# Nanobody variants against a DUF1934 protein

A lone tryptophan sits among the hydrophobic strand residues of our target, a DUF1934 domain-containing protein from Bacillales. The site around it is mostly β-strand, with acidic side chains at its edges. Nothing here is measured: the structures and the outcomes both come from computation.

Target sequence: MTTPKSKVRIRLESRSDTDKSVQGYEGDLYIKGAHVYVRYEEPLGEQGRTATLIKLERRELRIVRQGDVQAEQTFVAGEKRVGFYQNEHGRMELEMHTHALENALEMGLGTVRWSYDLYVAGEPAGLFRVQLSIEEA

Starting nanobody (VHH): EVQLVESGGGLVQPGGSLRLSCAASGFVSRGSLMSWVRQAPGKGLEWVATILGYIGAKDYVDSVKGRFTISRDNAKKSLYLQMNSLRAEDTAVYYCARIDFVRFFLEYRGQGTLVTVSS

Co-folded model of the target and the binder:
């Protein structure tokens, strides 16, 4: 069952050993069966026209970017998943070793928290802790 | 907001050397990927060199290996490209680029600096 789109405010907090980021977006939320989808635009690439889709279910979070940048990252607790990042210069293989994923969404609103080690083109790139917050606009 | 400003370009004869600099207005952290890319006249963008922020691993396109060296100085918030044994084919506008992993691969690029290798 697909619900109508709802306008939401998205907050993405990400932390590594030495750095912290807080990014805010306005986007759309919809639910299709057991899956929650959040879509927003972000300034990636030269013209800043990249759509980001976050697909959420009970045990999996997937980030897909399309536009000036193409990317796919999948996070499943306890699993090593391969993804990619591609821009006009080339393509990099990504590996996400996800340690924890806590989905506390209710009707698509609330928080999701996860932590992972990132590898970029085979090289360690750090340990990250992320919180995604979704609230009505 | 991160801003990247390149400098150090100019006219040089084949076999000569130049050092490009890229000043970053934000913190250049270990959790980022810093790159040099270039665009030759009438051509698309070509990746040249990358330094991965966490451990400082470096990689280069084959055509510049042994001639170019990428480096960074976190205290000065700067990225460098030392270019030796320059060839006419190295003529291009050189851009500094940064991809922040903590910001989910948010990408920044400067305005570029022109390198002309000509006799």
């Amino acid at each position: 069952m697909t619900t109508p789109k709802s306008k939401v405010r998205i907050r993405l907090e990400s932390r590594s050993d030495t750095d912290k980021s807080v990014q805010g977006y306005e986007g759309d939320l919809y639910i299709k069966g057991a899956h929650v989808y959040v879509r927003y635009e972000e300034p990636l690439g030269e013209q800043g026209r990249t759509a980001t889709l976050i697909k959420l279910e009970r045990r999996e979070l997937r980030i897909v970017r399309q536009g000036d940048v193409q990317a796919e990252q999948t996070f499943v607790a306890g699993e090593k998943r391969v993804g990619f990042y591609q821009n006009e210069h080339g393509r990099m293989e990504l590996e996400m070793h996800t340690h924890a994923l806590e989905n506390a969404l209710e009707m698509g609103l609330g928080t999701v928290r996860w932590s992972y080690d990132l590898y970029v083109a085979g090289e360690p790139a750090g340990l990250f802790r992320v919180q995604l917050s979704i609230e009505e606009a | 907001e991160v801003q990247l400003v390149e400098s150090g370009g100019g006219l040089v004869q084949p076999g000569g050397s130049l050092r490009l600099s890229c000043a970053a207005s934000g913190f250049v952290s270990r959790g980022s990927l810093m790159s040099w890319v270039r665009q030759a006249p009438g051509k698309g963008l070509e990746w040249v060199a990358t330094i991965l922020g966490y451990i400082g691993a470096k990689d280069y396109v084959d055509s510049v290996k042994g001639r170019f060296t990428i480096s960074r100085d976190n205290a000065k918030k700067s990225l460098y490209l030392q270019m030796n044994s320059l060839r006419a084919e190295d003529t291009a506008v050189y851009y500094c680029a940064r991809i922040d992993f903590v910001r989910f691969f948010l990408e920044y690029r400067g305005q570029g600096t022109l390198v002309t290798v000509s006799s």

Numbering runs sequentially along each chain, without an antibody scheme. In the starting model, the nanobody's CDR3 lies across the strands, with its F104 against target W114. CDR1 reaches target D19 and M92, and CDR2 meets target E123. Each design makes replacements in the current lead, initially this nanobody, and is ranked against it.

## 1. Isoleucine at position 33

The first replacement is L to I at position 33, in CDR1, where the leucine rests against target M92. It is predicted to be strongly deleterious, and the nanobody cannot be placed reliably. Isoleucine is just as hydrophobic, so branching next to the backbone may be the difficulty.

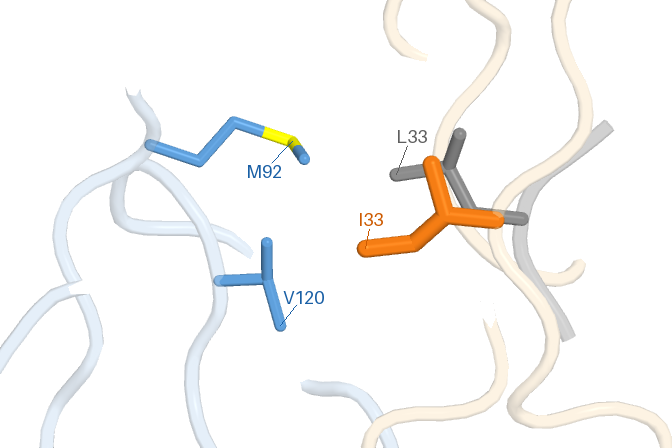
L to I at position 33, with the old side chain gray, the new one orange, and target M92 and V120 blue. These views use one predicted model apiece and draw its polar contacts as dashes; the discussion ignores those that don't recur across predictions.

## 2. Tyrosine at position 33

L to Y at position 33 alters the same contact with target M92. This design underperforms in silico, again without a dependable pose. The ring may be too bulky for a space that suits leucine.

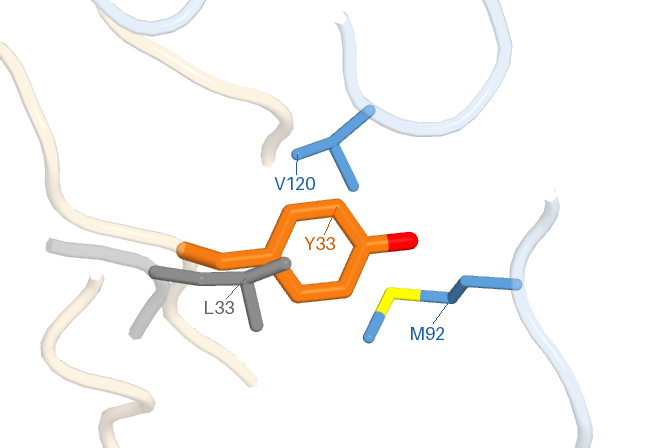
L to Y at position 33, beside target M92 and V120.

## 3. Positions 31, 101 and 105

Here G to Y at position 31 joins F to E at position 101 and F to Y at position 105. The CDR1 glycine grazes target A125, while the two CDR3 rings share target L118 and V120. The design is predicted to bind much more weakly, and its placement is uncertain. Burying a carboxylate on that hydrophobic patch is plausibly costly, but the three effects cannot be separated.

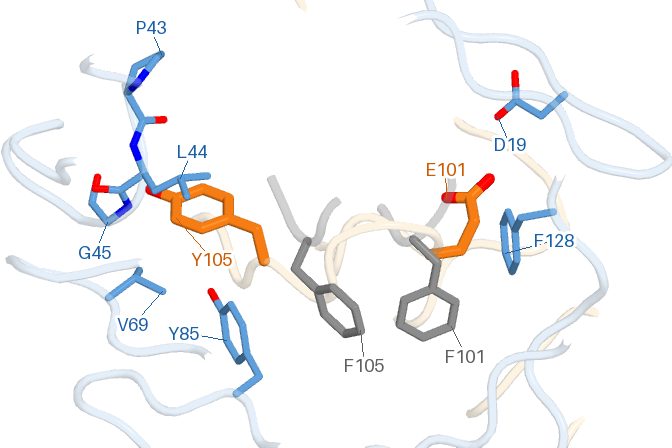
F to E at position 101 and F to Y at position 105, overlaid on the earlier pose, with target D19, V69, Y85 and F128.

## 4. Positions 55 and 101

I to S at position 55 changes a CDR2 residue lying against target E123. With it comes F to Y at position 101, on target L118, V120, A125 and F128. The pair outperforms the start by a wide margin in silico and becomes the current lead.

Both residues keep their partners. Binder Y54 gains a hydrogen bond to target D17, while binder R103 loses its salt bridge to target D19. A small polar residue may suit the acidic edge better than isoleucine, though this design alone cannot assign credit.

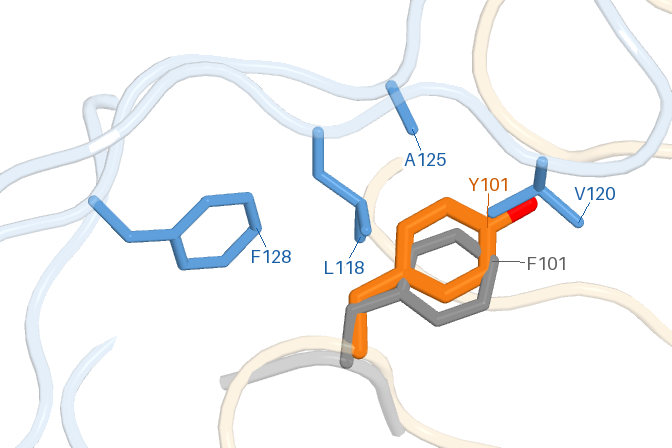
F to Y at position 101, among target L118, V120, A125 and F128.

## 5. Positions 29, 102 and 105

This design combines S to R at position 29, V to E at position 102 and F to V at position 105. The serine hydrogen-bonds to target D19, the valine contacts target S14 and F128, and the phenylalanine covers target Y85, L94, L118 and V120. The set is predicted to be highly deleterious. No reliable complex emerges; charge near target D19 and lost hydrophobic coverage are both possible causes.

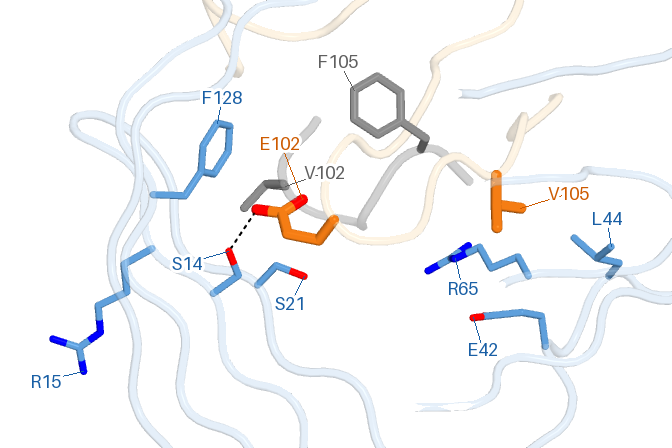
V to E at position 102 and F to V at position 105, with target S14, R15, R65 and F128.

## 6. Position 102

V to L at position 102 enlarges a CDR3 residue nestled among target S14, R15, D19, K20, S21 and F128. Predicted binding is much weaker. Leucine keeps all those neighbours and the backbone hydrogen bond to S14, so local contacts do not explain the drop. Elsewhere, hydrogen bonds to target D17, D19 and Q47 disappear, suggesting that the loops adjust poorly in this background.

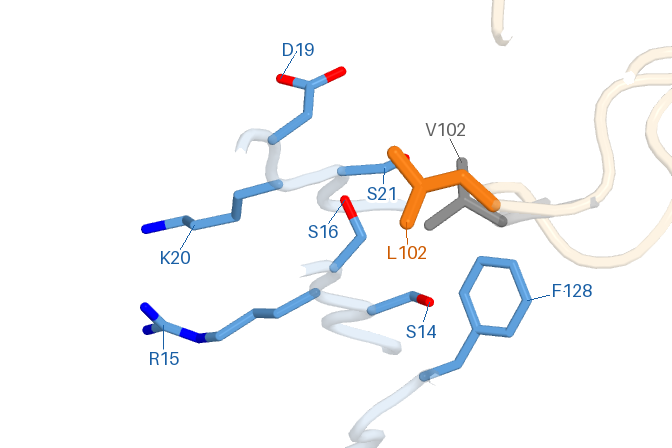
V to L at position 102, with target S14, D19, S21 and F128.

## 7. Position 107

E to L at position 107 replaces a CDR3 glutamate that hydrogen-bonds to target Y85 and N87 and, through its backbone, to Q47. In silico, it underperforms the current lead. Leucine touches target E46 and Q47 but makes none of those bonds, so this spot probably prefers a polar side chain.

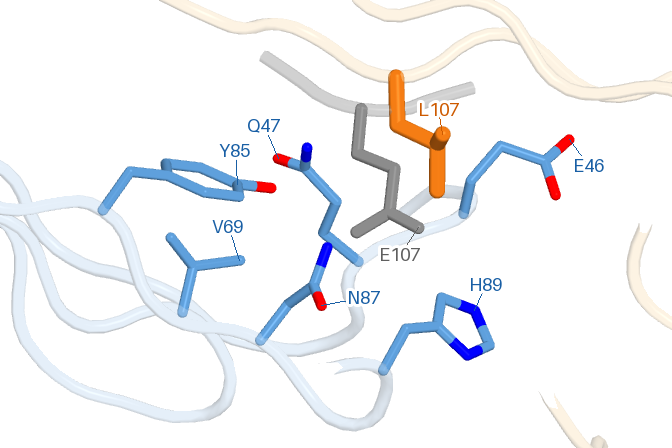
E to L at position 107, near target E46, Q47, Y85 and N87.

## 8. Position 54

In CDR2, Y to R at position 54 replaces a tyrosine that hydrogen-bonds to target D17 and lies over A125 and G126. The design is predicted to bind more weakly. Arginine forms a salt bridge with D17 but loses G126, and an exposed ion pair may not make up for the flat ring's packing.

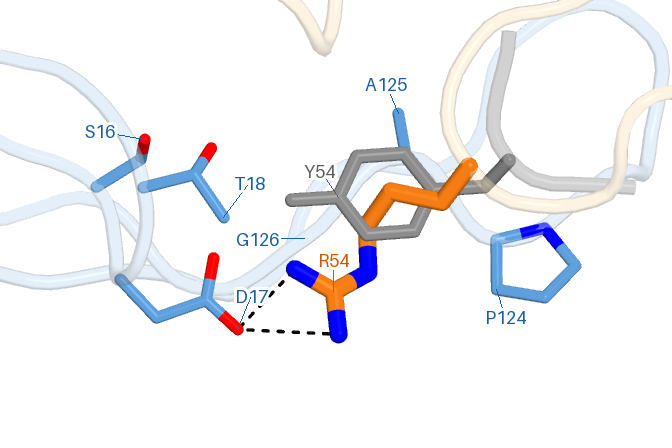
Y to R at position 54, with target D17, A125 and G126.

## 9. Positions 103, 104 and 105

Three CDR3 neighbours change: R to T at position 103, F to W at position 104 and F to M at position 105. The arginine touches target Q23, F104 sits among target L12, I63, W114 and V130, and F105 covers the patch around target L94. Together they are predicted to be deleterious.

The pose changes, with binder W104 taking over much of the old F105 patch and binder M105 moving to target E42, T50 and V69. Perhaps the indole is too large for the original pocket.

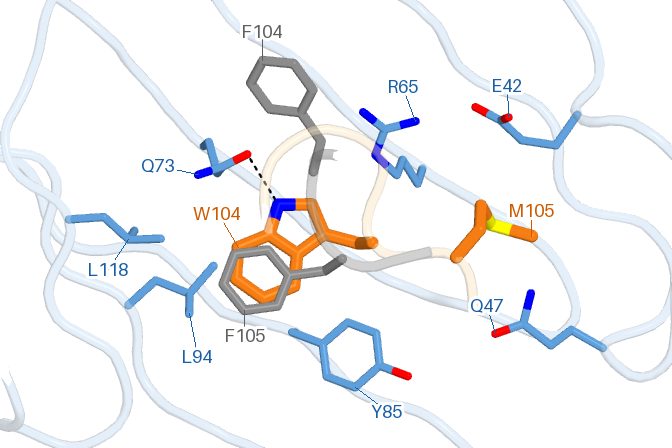
F to W at position 104 and F to M at position 105, with target E42, R65, Q73, Y85 and L94.

## 10. Position 52

L to N at position 52 replaces a CDR2 leucine leaning on target E123. It is predicted to be beneficial and is carried forward. Asparagine hydrogen-bonds to the backbone of target P124, which binder S55 now also touches. That polar fit appears to outweigh lost hydrogen bonds to target D19 and Q47.

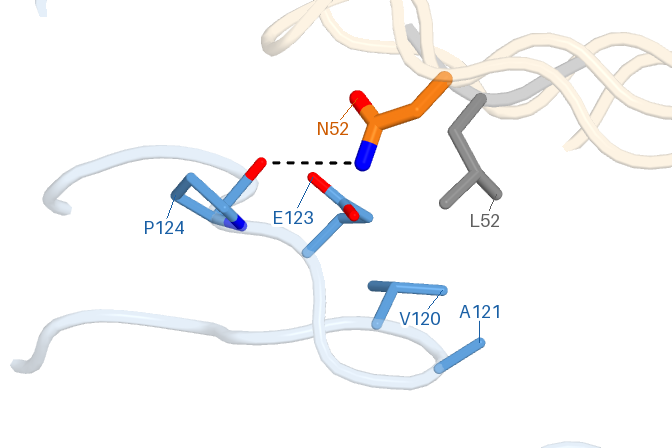
L to N at position 52, beside target E123 and P124.

## 11. Positions 30, 102 and 107

R to N at position 30 comes with V to L at position 102 and E to Q at position 107. The CDR1 arginine contacts target T18 and D19, the valine sits by target S14 and F128, and the glutamate bonds to target Y85 and N87. Predicted to bind more tightly, this design becomes the current lead.

Binder N30 only brushes target T18, and L102 keeps the valine's contacts. Binder Q107 retains both bonds and adds others to target Q47 and the E46 backbone. A neutral amide may be more comfortable beside acidic E46, though its contribution is not isolated. Since L102 alone is strongly deleterious in design 6, its effect seems to be offset or dependent on context.

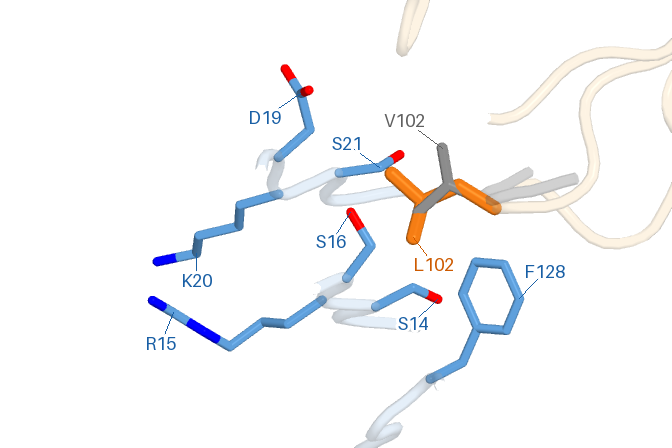
V to L at position 102, among target S14, R15, K20 and F128.

## 12. Positions 28 and 33

V to Y at position 28 and L to N at position 33 alter CDR1 contacts with target D19 and M92, respectively. The design underperforms heavily in silico and has no trustworthy pose. That fits a preference for leucine at 33, although the tyrosine may contribute.

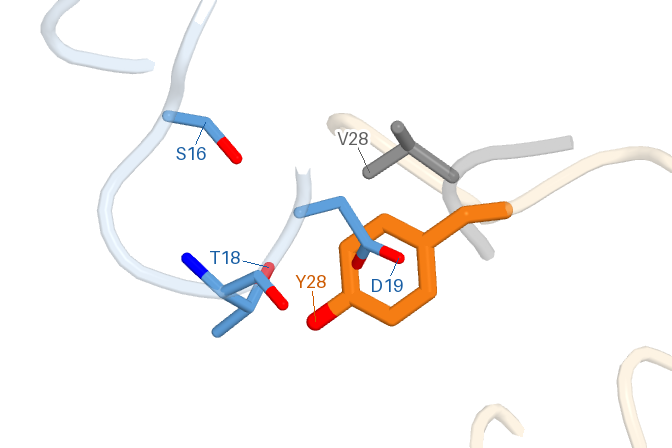
V to Y at position 28, overlaid on the earlier pose, with target S16, T18 and D19.

## 13. Position 101

Y to F at position 101 removes the hydroxyl from the ring on target L118, V120, A125 and F128. The replacement is predicted to be neutral, and tyrosine stays. Phenylalanine keeps the same partners, so the hydroxyl looks dispensable, which points indirectly to serine 55 for the gain in design 4.

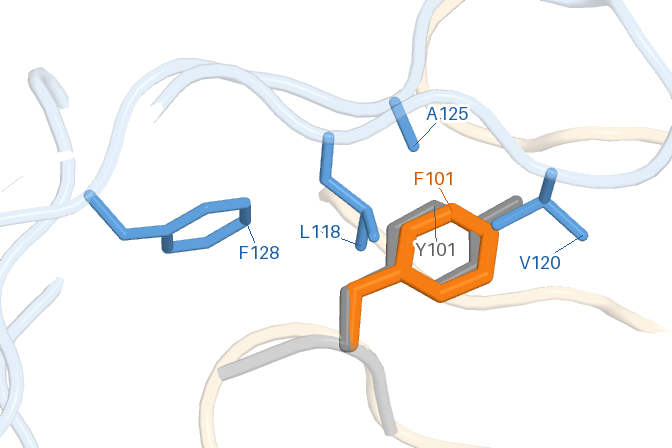
Y to F at position 101, among target L118, V120, A125 and F128.

## 14. Position 28

V to K at position 28 puts a positive charge where valine touches target D19. Binding is predicted to be weaker. Lysine still touches D19 but forms no salt bridge, so it may add flexibility without any return.

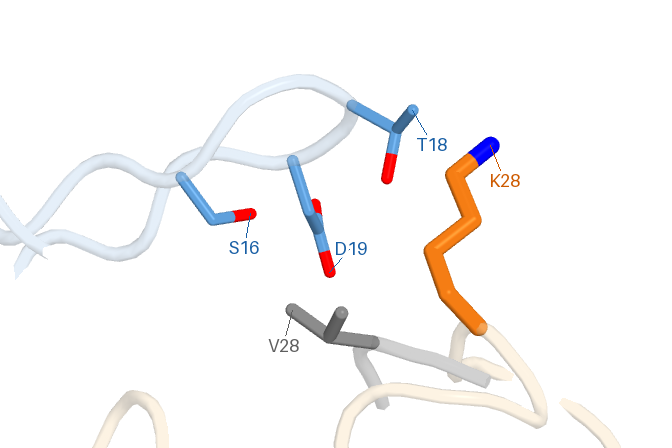
V to K at position 28, near target S16, T18 and D19.

## 15. Positions 30, 54 and 106

The replacements are N to Q at position 30, Y to N at position 54 and L to Y at position 106. The old residues respectively graze target T18, cover target P124 through G126, and touch target Q47. The combination is predicted to be strongly deleterious. All three new side chains make only glancing contact, so lost packing at 54 and 106 is a likely cause.

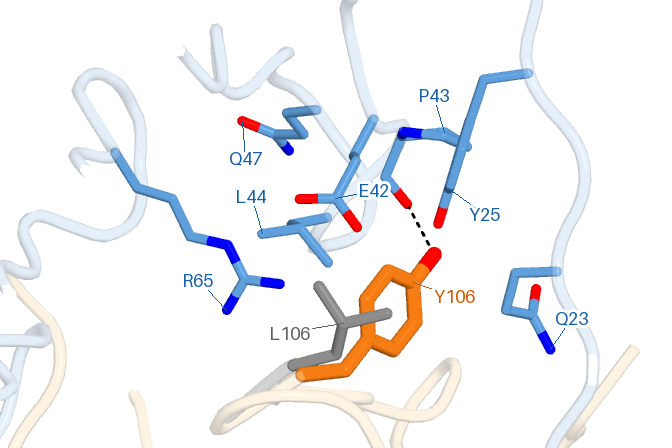
L to Y at position 106, with target E42, Q47 and R65.

## 16. Positions 52 and 57

N to D at position 52 changes the amide bonded to target P124, and A to K at position 57 changes a small contact with target E123. The design is predicted to bind far more weakly, with no well-defined placement. Aspartate cannot donate a hydrogen bond to a backbone carbonyl, and lysine may crowd the edge; either could be responsible.

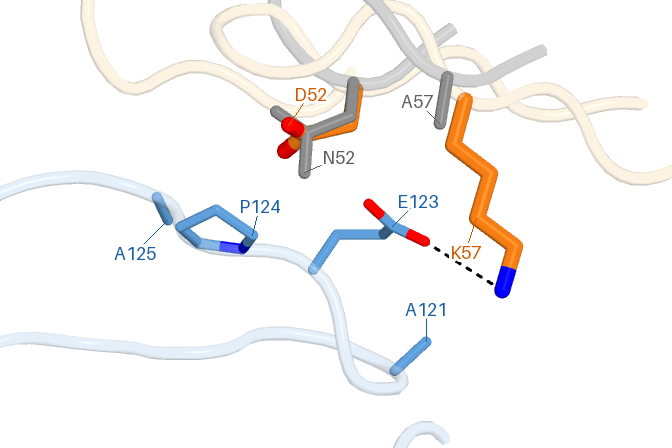
N to D at position 52 and A to K at position 57, beside target E123 and P124.

## The best design

Design 11 ranks highest, far outperforming the start in silico, with a confidently predicted interface. It carries N30, N52, S55, Y101, L102 and Q107.

Final sequence: EVQLVESGGGLVQPGGSLRLSCAASGFVSNGSLMSWVRQAPGKGLEWVATINGYSGAKDYVDSVKGRFTISRDNAKKSLYLQMNSLRAEDTAVYYCARIDYLRFFLQYRGQGTLVTVSS

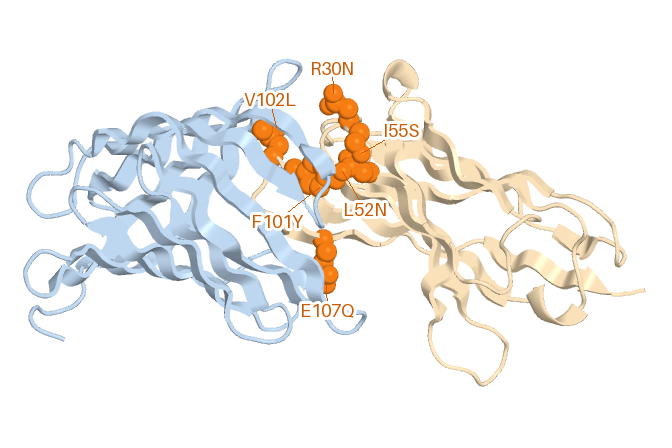
The final complex, with the target pale blue, the binder pale orange, and side chains that differ from the start as orange spheres.

## What this target wants

The predictions favor an aromatic core in CDR3: tyrosine or phenylalanine at 101 against target L118 and F128, phenylalanine at 104 by target W114, and phenylalanine at 105 over target Y85 and L94. Support for the last two comes only from contacts and combined replacements. Position 102 takes valine or, in a suitable background, leucine.

Around that core, they favor neutral hydrogen-bonding residues: asparagine at 52 and probably serine at 55 by target E123 and P124, and glutamine at 107 by target Y85 and N87. They also favor keeping leucine at 33 and tyrosine at 54. They disfavor designs that put acids into the core or remove the polar group at 107, and placing a positive charge beside a target aspartate, at 28 or 54, is predicted to weaken binding.